# A minibinder against a Helicobacter DUF493 domain-containing protein

The target was a DUF493 domain-containing protein from Helicobacter, possibly a single domain of it: MQTLEGKPQIDYPTQWEYRLIGSQREALLALIEEVIEHPSVIKDGQQSSGGKFVSVIVQTLVQDEAERDRIFMRFKQSSVVNLVL

The starting design was a helical minibinder of 93 residues: DGEEEIKKLIKKLKRYLFLLGIPYLKRLKEAASLFDDEDEIVDILEDVFRRQPSIWKIVKEFLKKYGIEDEDEIKKLTRKVIKELVNEVFNNQ

Co-folded model of the target and the binder:
Amino acid sequence: MQTLEGKPQIDYPTQWEYRLIGSQREALLALIEEVIEHPSVIKDGQQSSGGKFVSVIVQTLVQDEAERDRIFMRFKQSSVVNLVL
Amino acid sequence: DGEEEIKKLIKKLKRYLFLLGIPYLKRLKEAASLFDDEDEIVDILEDVFRRQPSIWKIVKEFLKKYGIEDEDEIKKLTRKVIKELVNEVFNNQ
Repeated sequence: MQTLEGKPQIDYPTQWEYRLIGSQREALLALIEEVIEHPSVIKDGQQSSGGKFVSVIVQTLVQDEAERDRIFMRFKQSSVVNLVL
Repeated sequence: DGEEEIKKLIKKLKRYLFLLGIPYLKRLKEAASLFDDEDEIVDILEDVFRRQPSIWKIVKEFLKKYGIEDEDEIKKLTRKVIKELVNEVFNNQ
């Protein structure tokens, strides 16, 4: 029973970054404030070619994979987000 | 000989990153639809992998098991994996 590599595991709680891409920076910031309940660090990210999209990066503590994925889905489902990474 | 080991390692690393269940990897096709060329999305994803603390730690620990600890080599291999993921999204249209 050797040779099988274990699955990769992330040790929780952990800091996790979400990268929100949309057209309106202030709408992205408002969404982050609505979704993120823990203290967070927010930075501006890269712009897409042509300046059509802006990105905002938010890092926050997540307690487990379920919370990490719940936050992702809330960002993904918002109309102000074109892509969340 | 060494080239074949690197190709196998890239495939293993790609599977390993996918198994992490990272939501944005599942959305690679959506990312491709928002940008004009593949190089933009490759650059963004490379930045994501390098800056996401838990992923980068896992990548380094995984590659260390295979004798790779040089930071520049780790970055190069990771970029190769990202390019493959992006190319798969664009070529599966």

The site spanned the target's strands and nearby loops. Binder helix 1 ran from target Pro8 to target Phe53, Leu83 and Leu85. Helix 2 faced target Glu17, Arg19 and Ser49, while helix 3 and the loop before it lay against target Pro8, Ile10 and Trp16.

Every structure and binding outcome here was computed, and none was measured. At each step, a script made mutations in the best binder so far, called the template, and the variant was compared with it. Mutations came in groups, so their individual effects are inferences.

## The polar patch and the surrounding strands

The short version for glutamate 40 to lysine with valine 48 to glutamate: worse predicted binding. Binder Glu40 had hydrogen-bonded to target Ser49, including its backbone, and Val48 had grazed target Arg19 and Leu85. Lysine cannot accept hydrogen bonds through its side chain, and a charge at 48 may have suited the nearby leucine poorly. The variant could not be placed reliably, so both explanations remained tentative.

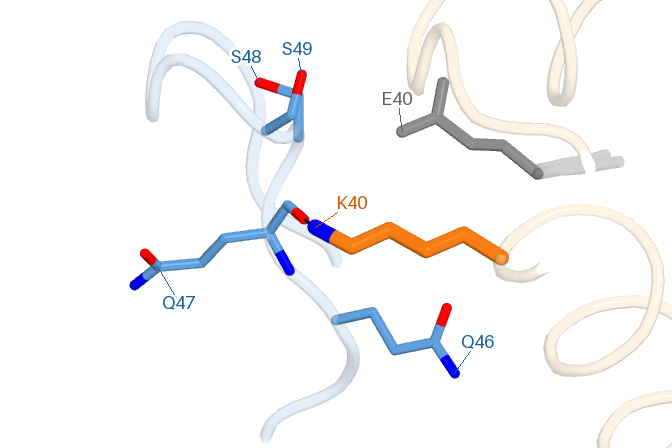
Glutamate 40 to lysine beside target Gln47, Ser48 and Ser49, with the old side chain gray, the new one orange and target residues blue. Only one of the repeated predictions is pictured each time, with dashes for its possible hydrogen bonds; the description keeps to bonds found in a majority of the models.

Where arginine 51 to tyrosine and lysine 57 to serine were made, predicted affinity was preserved, and the template stayed. Binder Arg51 had formed a salt bridge with target Glu17 but also sat near the positive Arg19 and Lys43. Tyrosine only brushed target Glu17 and Gln59, so losing attraction and repulsion together may have evened out. Position 57 made no lasting contact either way, and binder Ser54 lost its hydrogen bond to target Thr14.

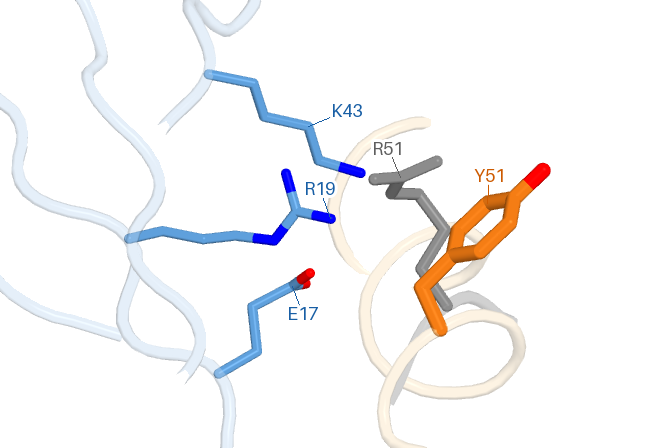
Arginine 51 to tyrosine near target Glu17, Arg19 and Lys43.

The annotation for alanine 31 to tyrosine with isoleucine 58 to tryptophan was affinity-reducing, as modelled. Tyr31 still rested on target Leu83, and Trp58 kept target Pro8 while adding a hydrogen bond to the Gly6 backbone. However, the binder shifted. Its Arg27 and Pro53 gained contacts with target Leu83 and Trp16, but its Tyr16, Leu19 and Leu20 all left Pro8. The larger rings may have pried helix 1 off that loop.

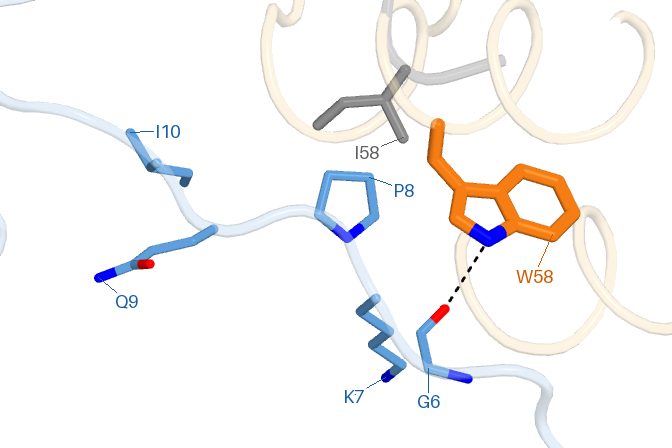
Isoleucine 58 to tryptophan along the target segment from Gly6 to Ile10.

Glutamate 30 to leucine with glutamine 52 to tyrosine left the predicted hold on the target far looser. Binder Glu30 had only skimmed target Leu83, whereas Gln52 had lain against target Trp16 and Glu17 and hydrogen-bonded to the Glu17 backbone. A slender amide suits a strand's backbone, and a rigid ring probably could not take its place, although no trustworthy pose emerged to check this.

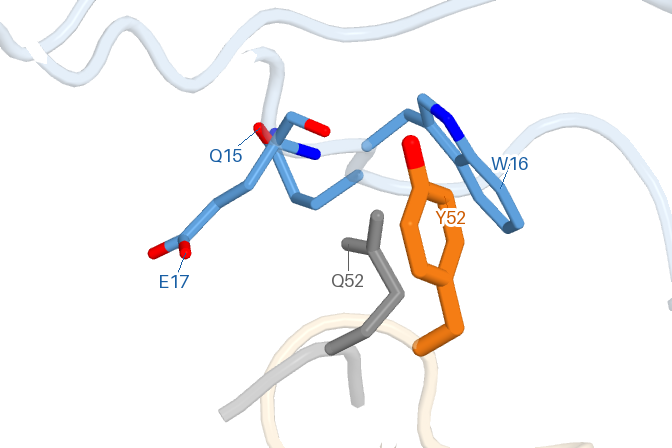
Glutamine 52 to tyrosine near target Gln15, Trp16 and Glu17, with the variant laid onto the earlier design's pose.

With arginine 27 to lysine, phenylalanine 35 to methionine and leucine 45 to arginine, binding was predicted to be much poorer. Binder Arg27 had leaned on target Lys76 despite their like charges, and Phe35 had lightly touched target Ile21 and Leu83. Leu45 had no regular target partner, so a charge there might have disturbed the binder's own fold. The variant's position was too uncertain to separate these possibilities.

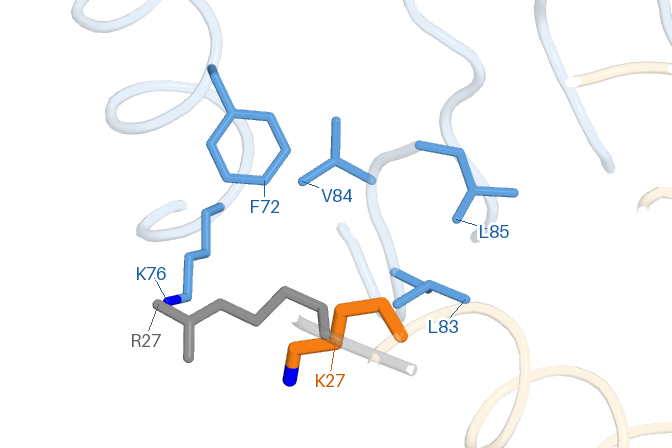
Arginine 27 to lysine near target Phe72, Lys76, Leu83 and Leu85.

The short version for proline 23 to tyrosine, isoleucine 44 to serine and leucine 45 to alanine: binding was predicted to be weaker, with no dependable pose. Of the three, only binder Ile44 had reached the target, just touching Arg19 and Leu85. Shrinking two adjacent hydrophobic residues may have loosened the support for helix 2. The starting design remained the template.

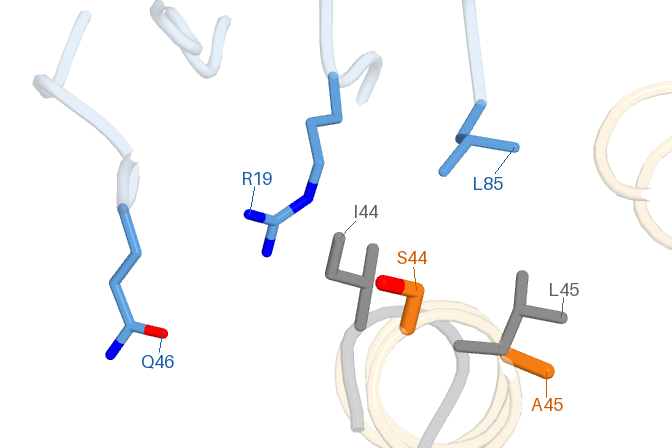
Isoleucine 44 to serine and leucine 45 to alanine, with target Arg19, Gln46 and Leu85.

## Around target Asn82, Ser49 and Trp16

Where alanine 31 to lysine and isoleucine 58 to leucine were made, predicted affinity climbed, and both mutations entered the template. Lys31 kept the contact with target Leu83 and added a hydrogen bond to the Asn82 backbone. Lysine can lay its carbon chain on a hydrophobic surface while its amine reaches a carbonyl, which the earlier tyrosine had not reached. Leu58 touched target Pro8 and Gln9 only lightly, making the lysine the more plausible contributor.

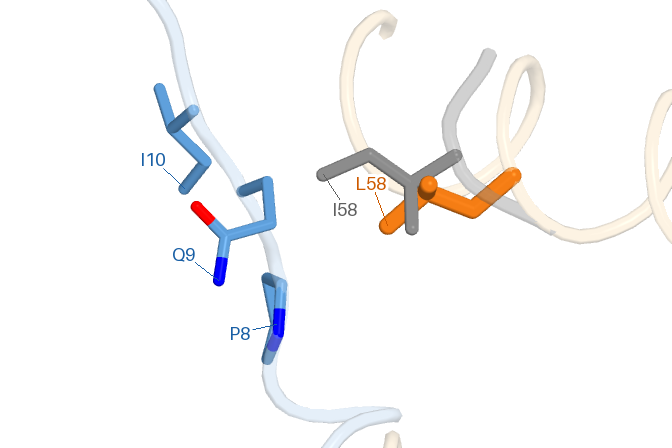
Isoleucine 58 to leucine beside target Pro8, Gln9 and Ile10.

For lysine 11 to alanine, aspartate 36 to glutamate and isoleucine 82 to valine, the computed annotation was affinity-enhancing, and all three were carried forward. Binder Asp36 had hovered at the edge of target Ser49 and Gly50. Glutamate, one carbon longer, settled against Ser49, so extra reach may have helped. Binder positions 11 and 82 stayed off the interface, and contacts did not explain any part they played.

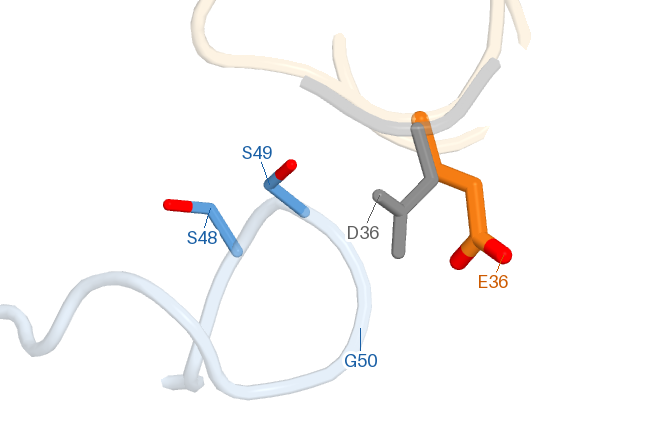
Aspartate 36 to glutamate beside target Ser48, Ser49 and Gly50.

Isoleucine 44 to valine with serine 54 to alanine left the modelled hold tighter, and this variant became the template. Val44 remained peripheral, grazing target Leu85 and now Gln46. Ala54 gave up serine's hydrogen bond to target Thr14 but kept Ile10 and gained Trp16. A small, nonpolar, helix-favoring residue seemed to fit between those two hydrophobic side chains.

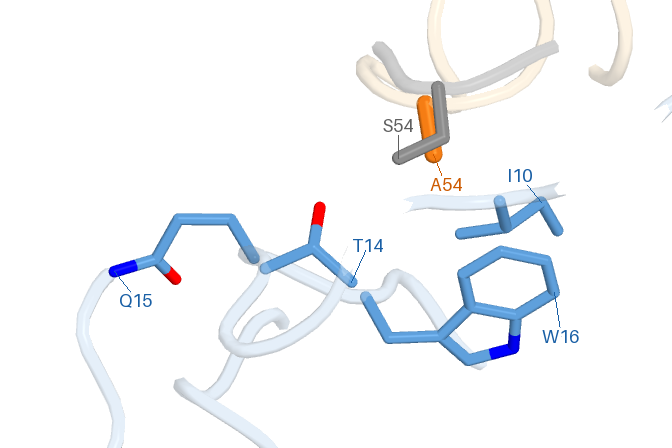
Serine 54 to alanine among target Ile10, Thr14, Gln15 and Trp16.

With valine 44 to methionine and valine 86 to isoleucine, binding was expected to be comparable, and neither was kept. Met44 lay against target Arg19 and Leu85, where valine had made only glancing contacts, and binder position 86 stayed clear of the target. The added contact may have been offset by the cost of ordering a flexible side chain.

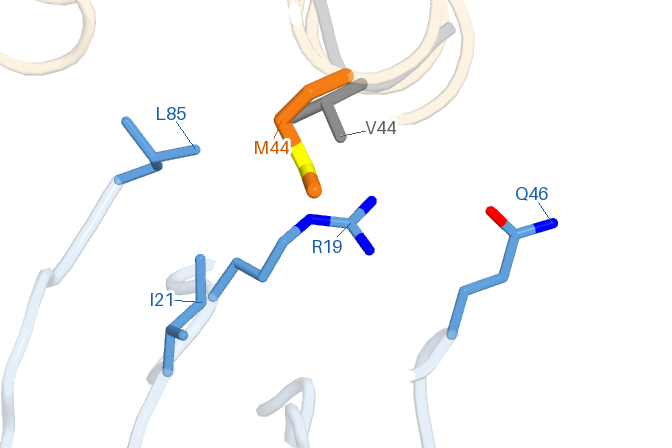
Valine 44 to methionine near target Arg19, Ile21, Gln46 and Leu85.

## The Pro8 loop and the Trp16 surface

The short version for leucine 19 to phenylalanine, glutamine 52 to arginine and isoleucine 55 to glycine: far worse predicted binding. Phe19 lost leucine's contact with target Pro8. Arg52 kept target Trp16 and the Glu17 backbone hydrogen bond but no longer packed against Glu17. Gly55 lost Trp16, as did binder Ala54, and a hydrogen bond from binder Glu40 to target Ser49 evidently did not compensate. Glycine probably both uncovered the tryptophan and weakened helix 3.

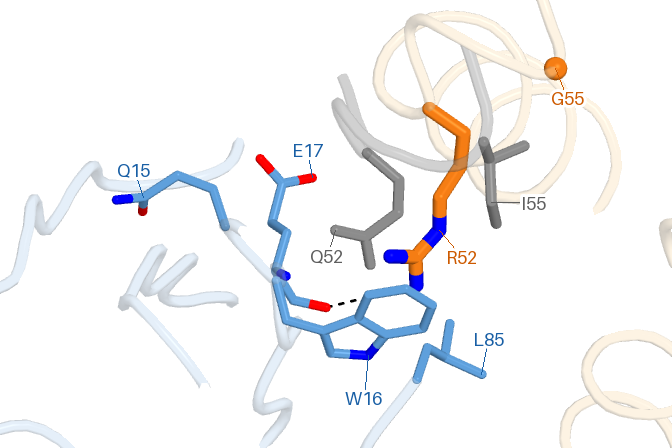
Glutamine 52 to arginine and isoleucine 55 to glycine, with target Gln15, Trp16, Glu17 and Leu85.

Where lysine 14 to phenylalanine, leucine 19 to aspartate and aspartate 37 to serine were made, computed affinity slipped. Binder positions 14 and 37 had no stable target contact before or after. Asp19 lost target Pro8, and binder Glu40 came away from target Ser48. A short, charged side chain was presumably a poor partner for the nonpolar proline ring.

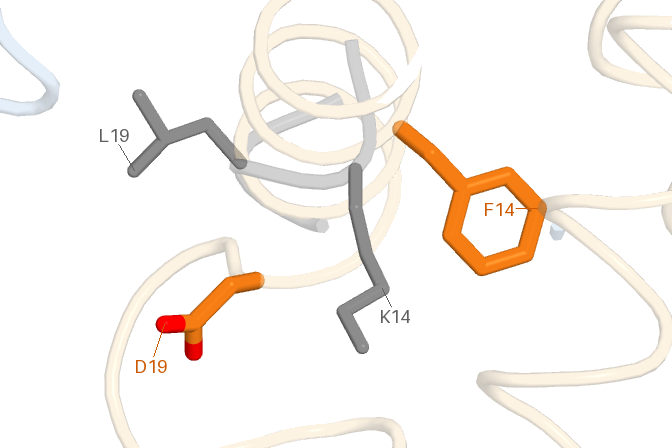
Leucine 19 to aspartate and lysine 14 to phenylalanine, with the old binder laid onto the new pose and no target residue close enough to draw.

Leucine 34 to methionine with alanine 54 to glutamate earned a predicted annotation of affinity-reducing. Met34 kept target Phe53, Asn82 and Leu83 and added Ile21, while its backbone hydrogen bond moved from target Ser48 to Ser49. Glu54 kept target Ile10 but lost Trp16, and binder Leu19 left target Pro8. The larger, charged residue at 54 looked the likelier cause, though it was not tested alone.

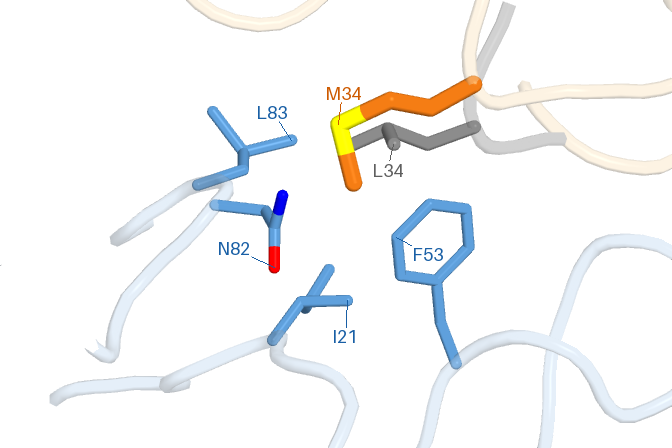
Leucine 34 to methionine among target Ile21, Phe53, Asn82 and Leu83.

Leucine 19 to proline, arginine 50 to methionine and proline 53 to alanine tightened the predicted hold, and all three joined the template. Pro19 stayed on target Pro8, and Met50, like the arginine, had no lasting target contact. Ala53 lost faint contacts with target Gln15 and Gln59, and binder Glu40 left target Ser48. These contacts did not explain the gain, which may have come from changes in helix shape.

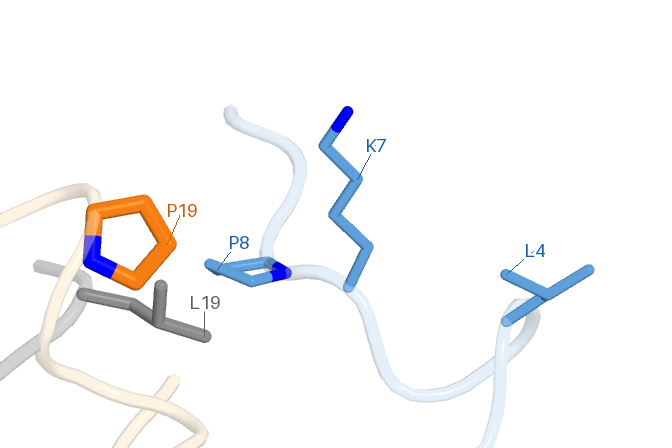
Leucine 19 to proline near target Leu4, Lys7 and Pro8.

With isoleucine 22 to proline and valine 86 to isoleucine, binding was expected to be far poorer. Neither position held the target, yet binder Arg27 lost its contacts with target Phe72 and Leu85, while binder Lys57 gained a salt bridge to target Asp11. Ile86 had already appeared in a neutral variant, so suspicion fell on Pro22. Proline lacks a backbone NH, and another one here may have distorted helix 1.

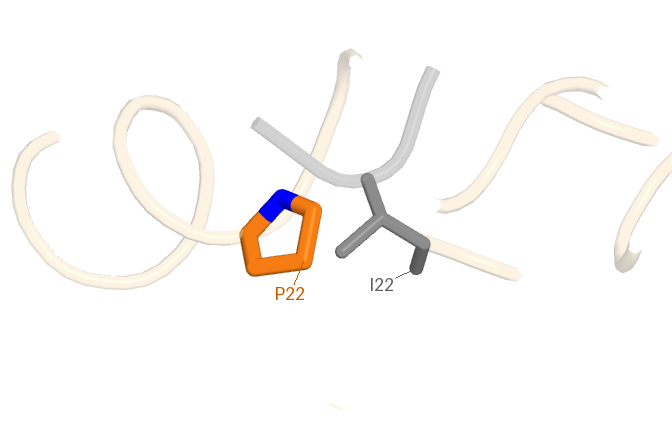
Isoleucine 22 to proline, with no target residue near enough to be drawn.

The short version for proline 19 to glutamate with serine 33 to tyrosine: weaker predicted binding. Glu19 traded target Pro8 for Leu4, and binder Tyr16 lost target Lys7. Tyr33 only brushed target Phe53, where serine had made no regular contact. As with aspartate, an acidic residue at 19 seemed unable to keep the proline covered.

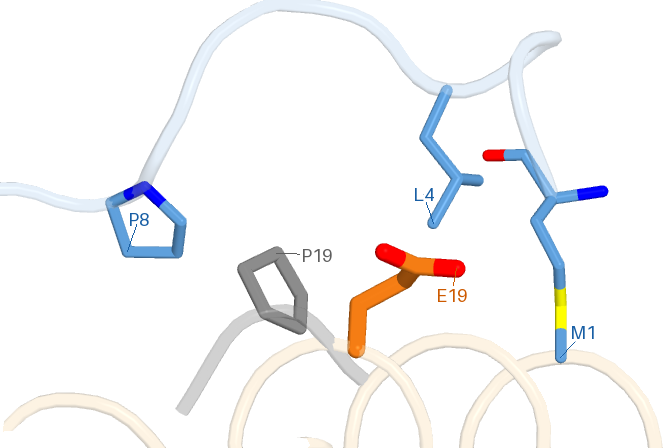
Proline 19 to glutamate near target Met1, Leu4 and Pro8.

## The strand faces and the Phe53 patch

Where arginine 27 to valine, glutamine 52 to tryptophan and leucine 58 to serine were made, expected affinity fell sharply, and no convincing pose was found. In the template, Arg27 lay on target Phe72 and Leu85, Gln52 held target Trp16 and Glu17, and Leu58 covered target Pro8 and Gln9. Shortening two side chains and enlarging the third may have disrupted all three areas at once.

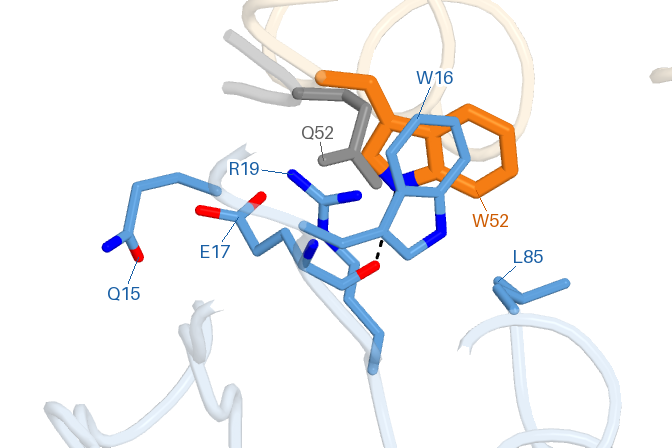
Glutamine 52 to tryptophan near target Gln15, Trp16, Glu17, Arg19 and Leu85.

The modelled annotation for leucine 20 to methionine with leucine 34 to tyrosine was strongly affinity-reducing. Met20 kept target Pro8. Tyr34 kept target Phe53 and Asn82 and hydrogen-bonded to Asn82, but lost Leu83 and the backbone hydrogen bond to Ser49. Binder Lys31 also lost its bond to the target Asn82 backbone, and Arg27 left target Leu85. The ring seemed too bulky for the space leucine had filled.

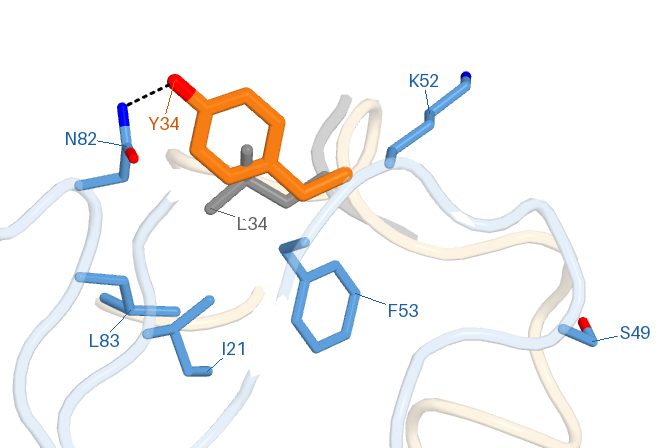
Leucine 34 to tyrosine among target Ile21, Ser49, Lys52, Phe53, Asn82 and Leu83.

Tyrosine 16 to phenylalanine, leucine 34 to tyrosine and glutamate 40 to glutamine left the predicted hold looser. Phe16 retained target Gly6, Lys7 and Pro8, and Gln40 skimmed the target's Ser49 loop much as glutamate had. Tyr34 again bonded to target Asn82 but lost Leu83 and Ser49, and binder Lys31 again lost its hydrogen bond. The same losses alongside different mutations pointed toward the tyrosine.

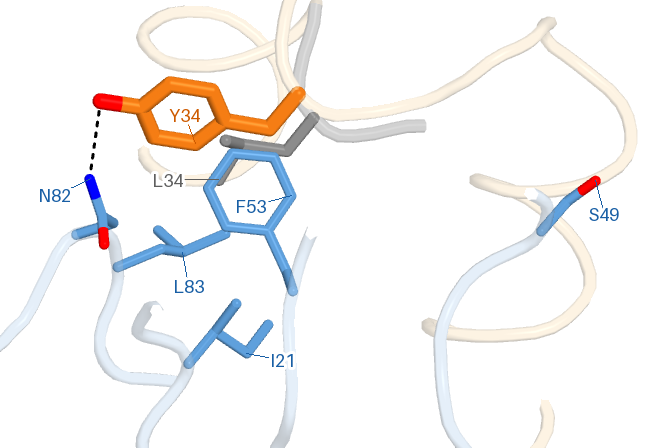
Leucine 34 to tyrosine beside target Ile21, Ser49, Phe53, Asn82 and Leu83.

## What the target wants from a binder

The best design was the template formed when Pro19, Met50 and Ala53 were added to the earlier Ala11, Lys31, Glu36, Val44, Ala54, Leu58 and Val82. It was predicted to bind far better than the start, with a confidently modelled interface.

Its sequence was: DGEEEIKKLIAKLKRYLFPLGIPYLKRLKEKASLFEDEDEIVDVLEDVFMRQAAIWKLVKEFLKKYGIEDEDEIKKLTRKVVKELVNEVFNNQ

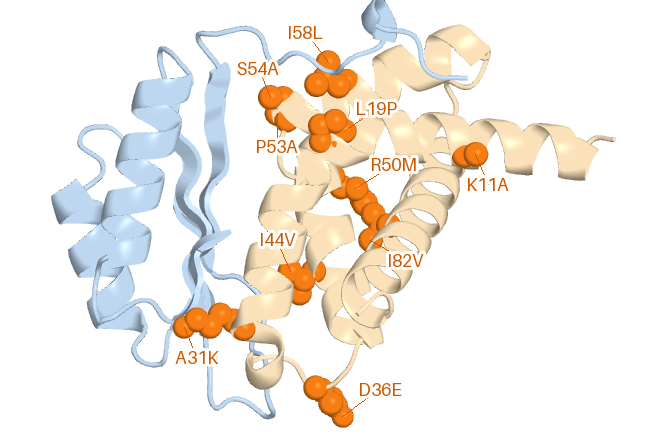
The whole final complex, with the target pale blue, the binder pale orange and side chains that differ from the start as orange spheres.

The predictions favored nonpolar cover for target Pro8, supplied by binder Tyr16, Pro19, Leu20 and Leu58, with proline or leucine at 19. At target Trp16, they favored a small alanine at 54 and a hydrophobic isoleucine at 55, beside a glutamine at 52 that bonded to the target's Glu17 backbone.

Across target Ile21, Phe53, Phe72, Leu83 and Leu85, the preferred binder had hydrophobic Tyr24, Leu28, Leu34 and Phe35, along with the long side chains of Arg27 and Lys31, the latter reaching the Asn82 backbone. Binder Asp47 paired with target Arg19 in both the starting and final designs, though it was never mutated. Positions 44 and 51 appeared more forgiving, accepting methionine and tyrosine respectively.

With the caution that no mutation was tested alone, the predictions argued against acidic residues at binder positions 19 and 54, large rings at 19, 31, 34, 52 and 58, glycine at 55 and proline at 22. They also favored keeping Arg27 and Leu45. A new hydrogen bond did not improve predicted binding when it came at the expense of established hydrophobic packing.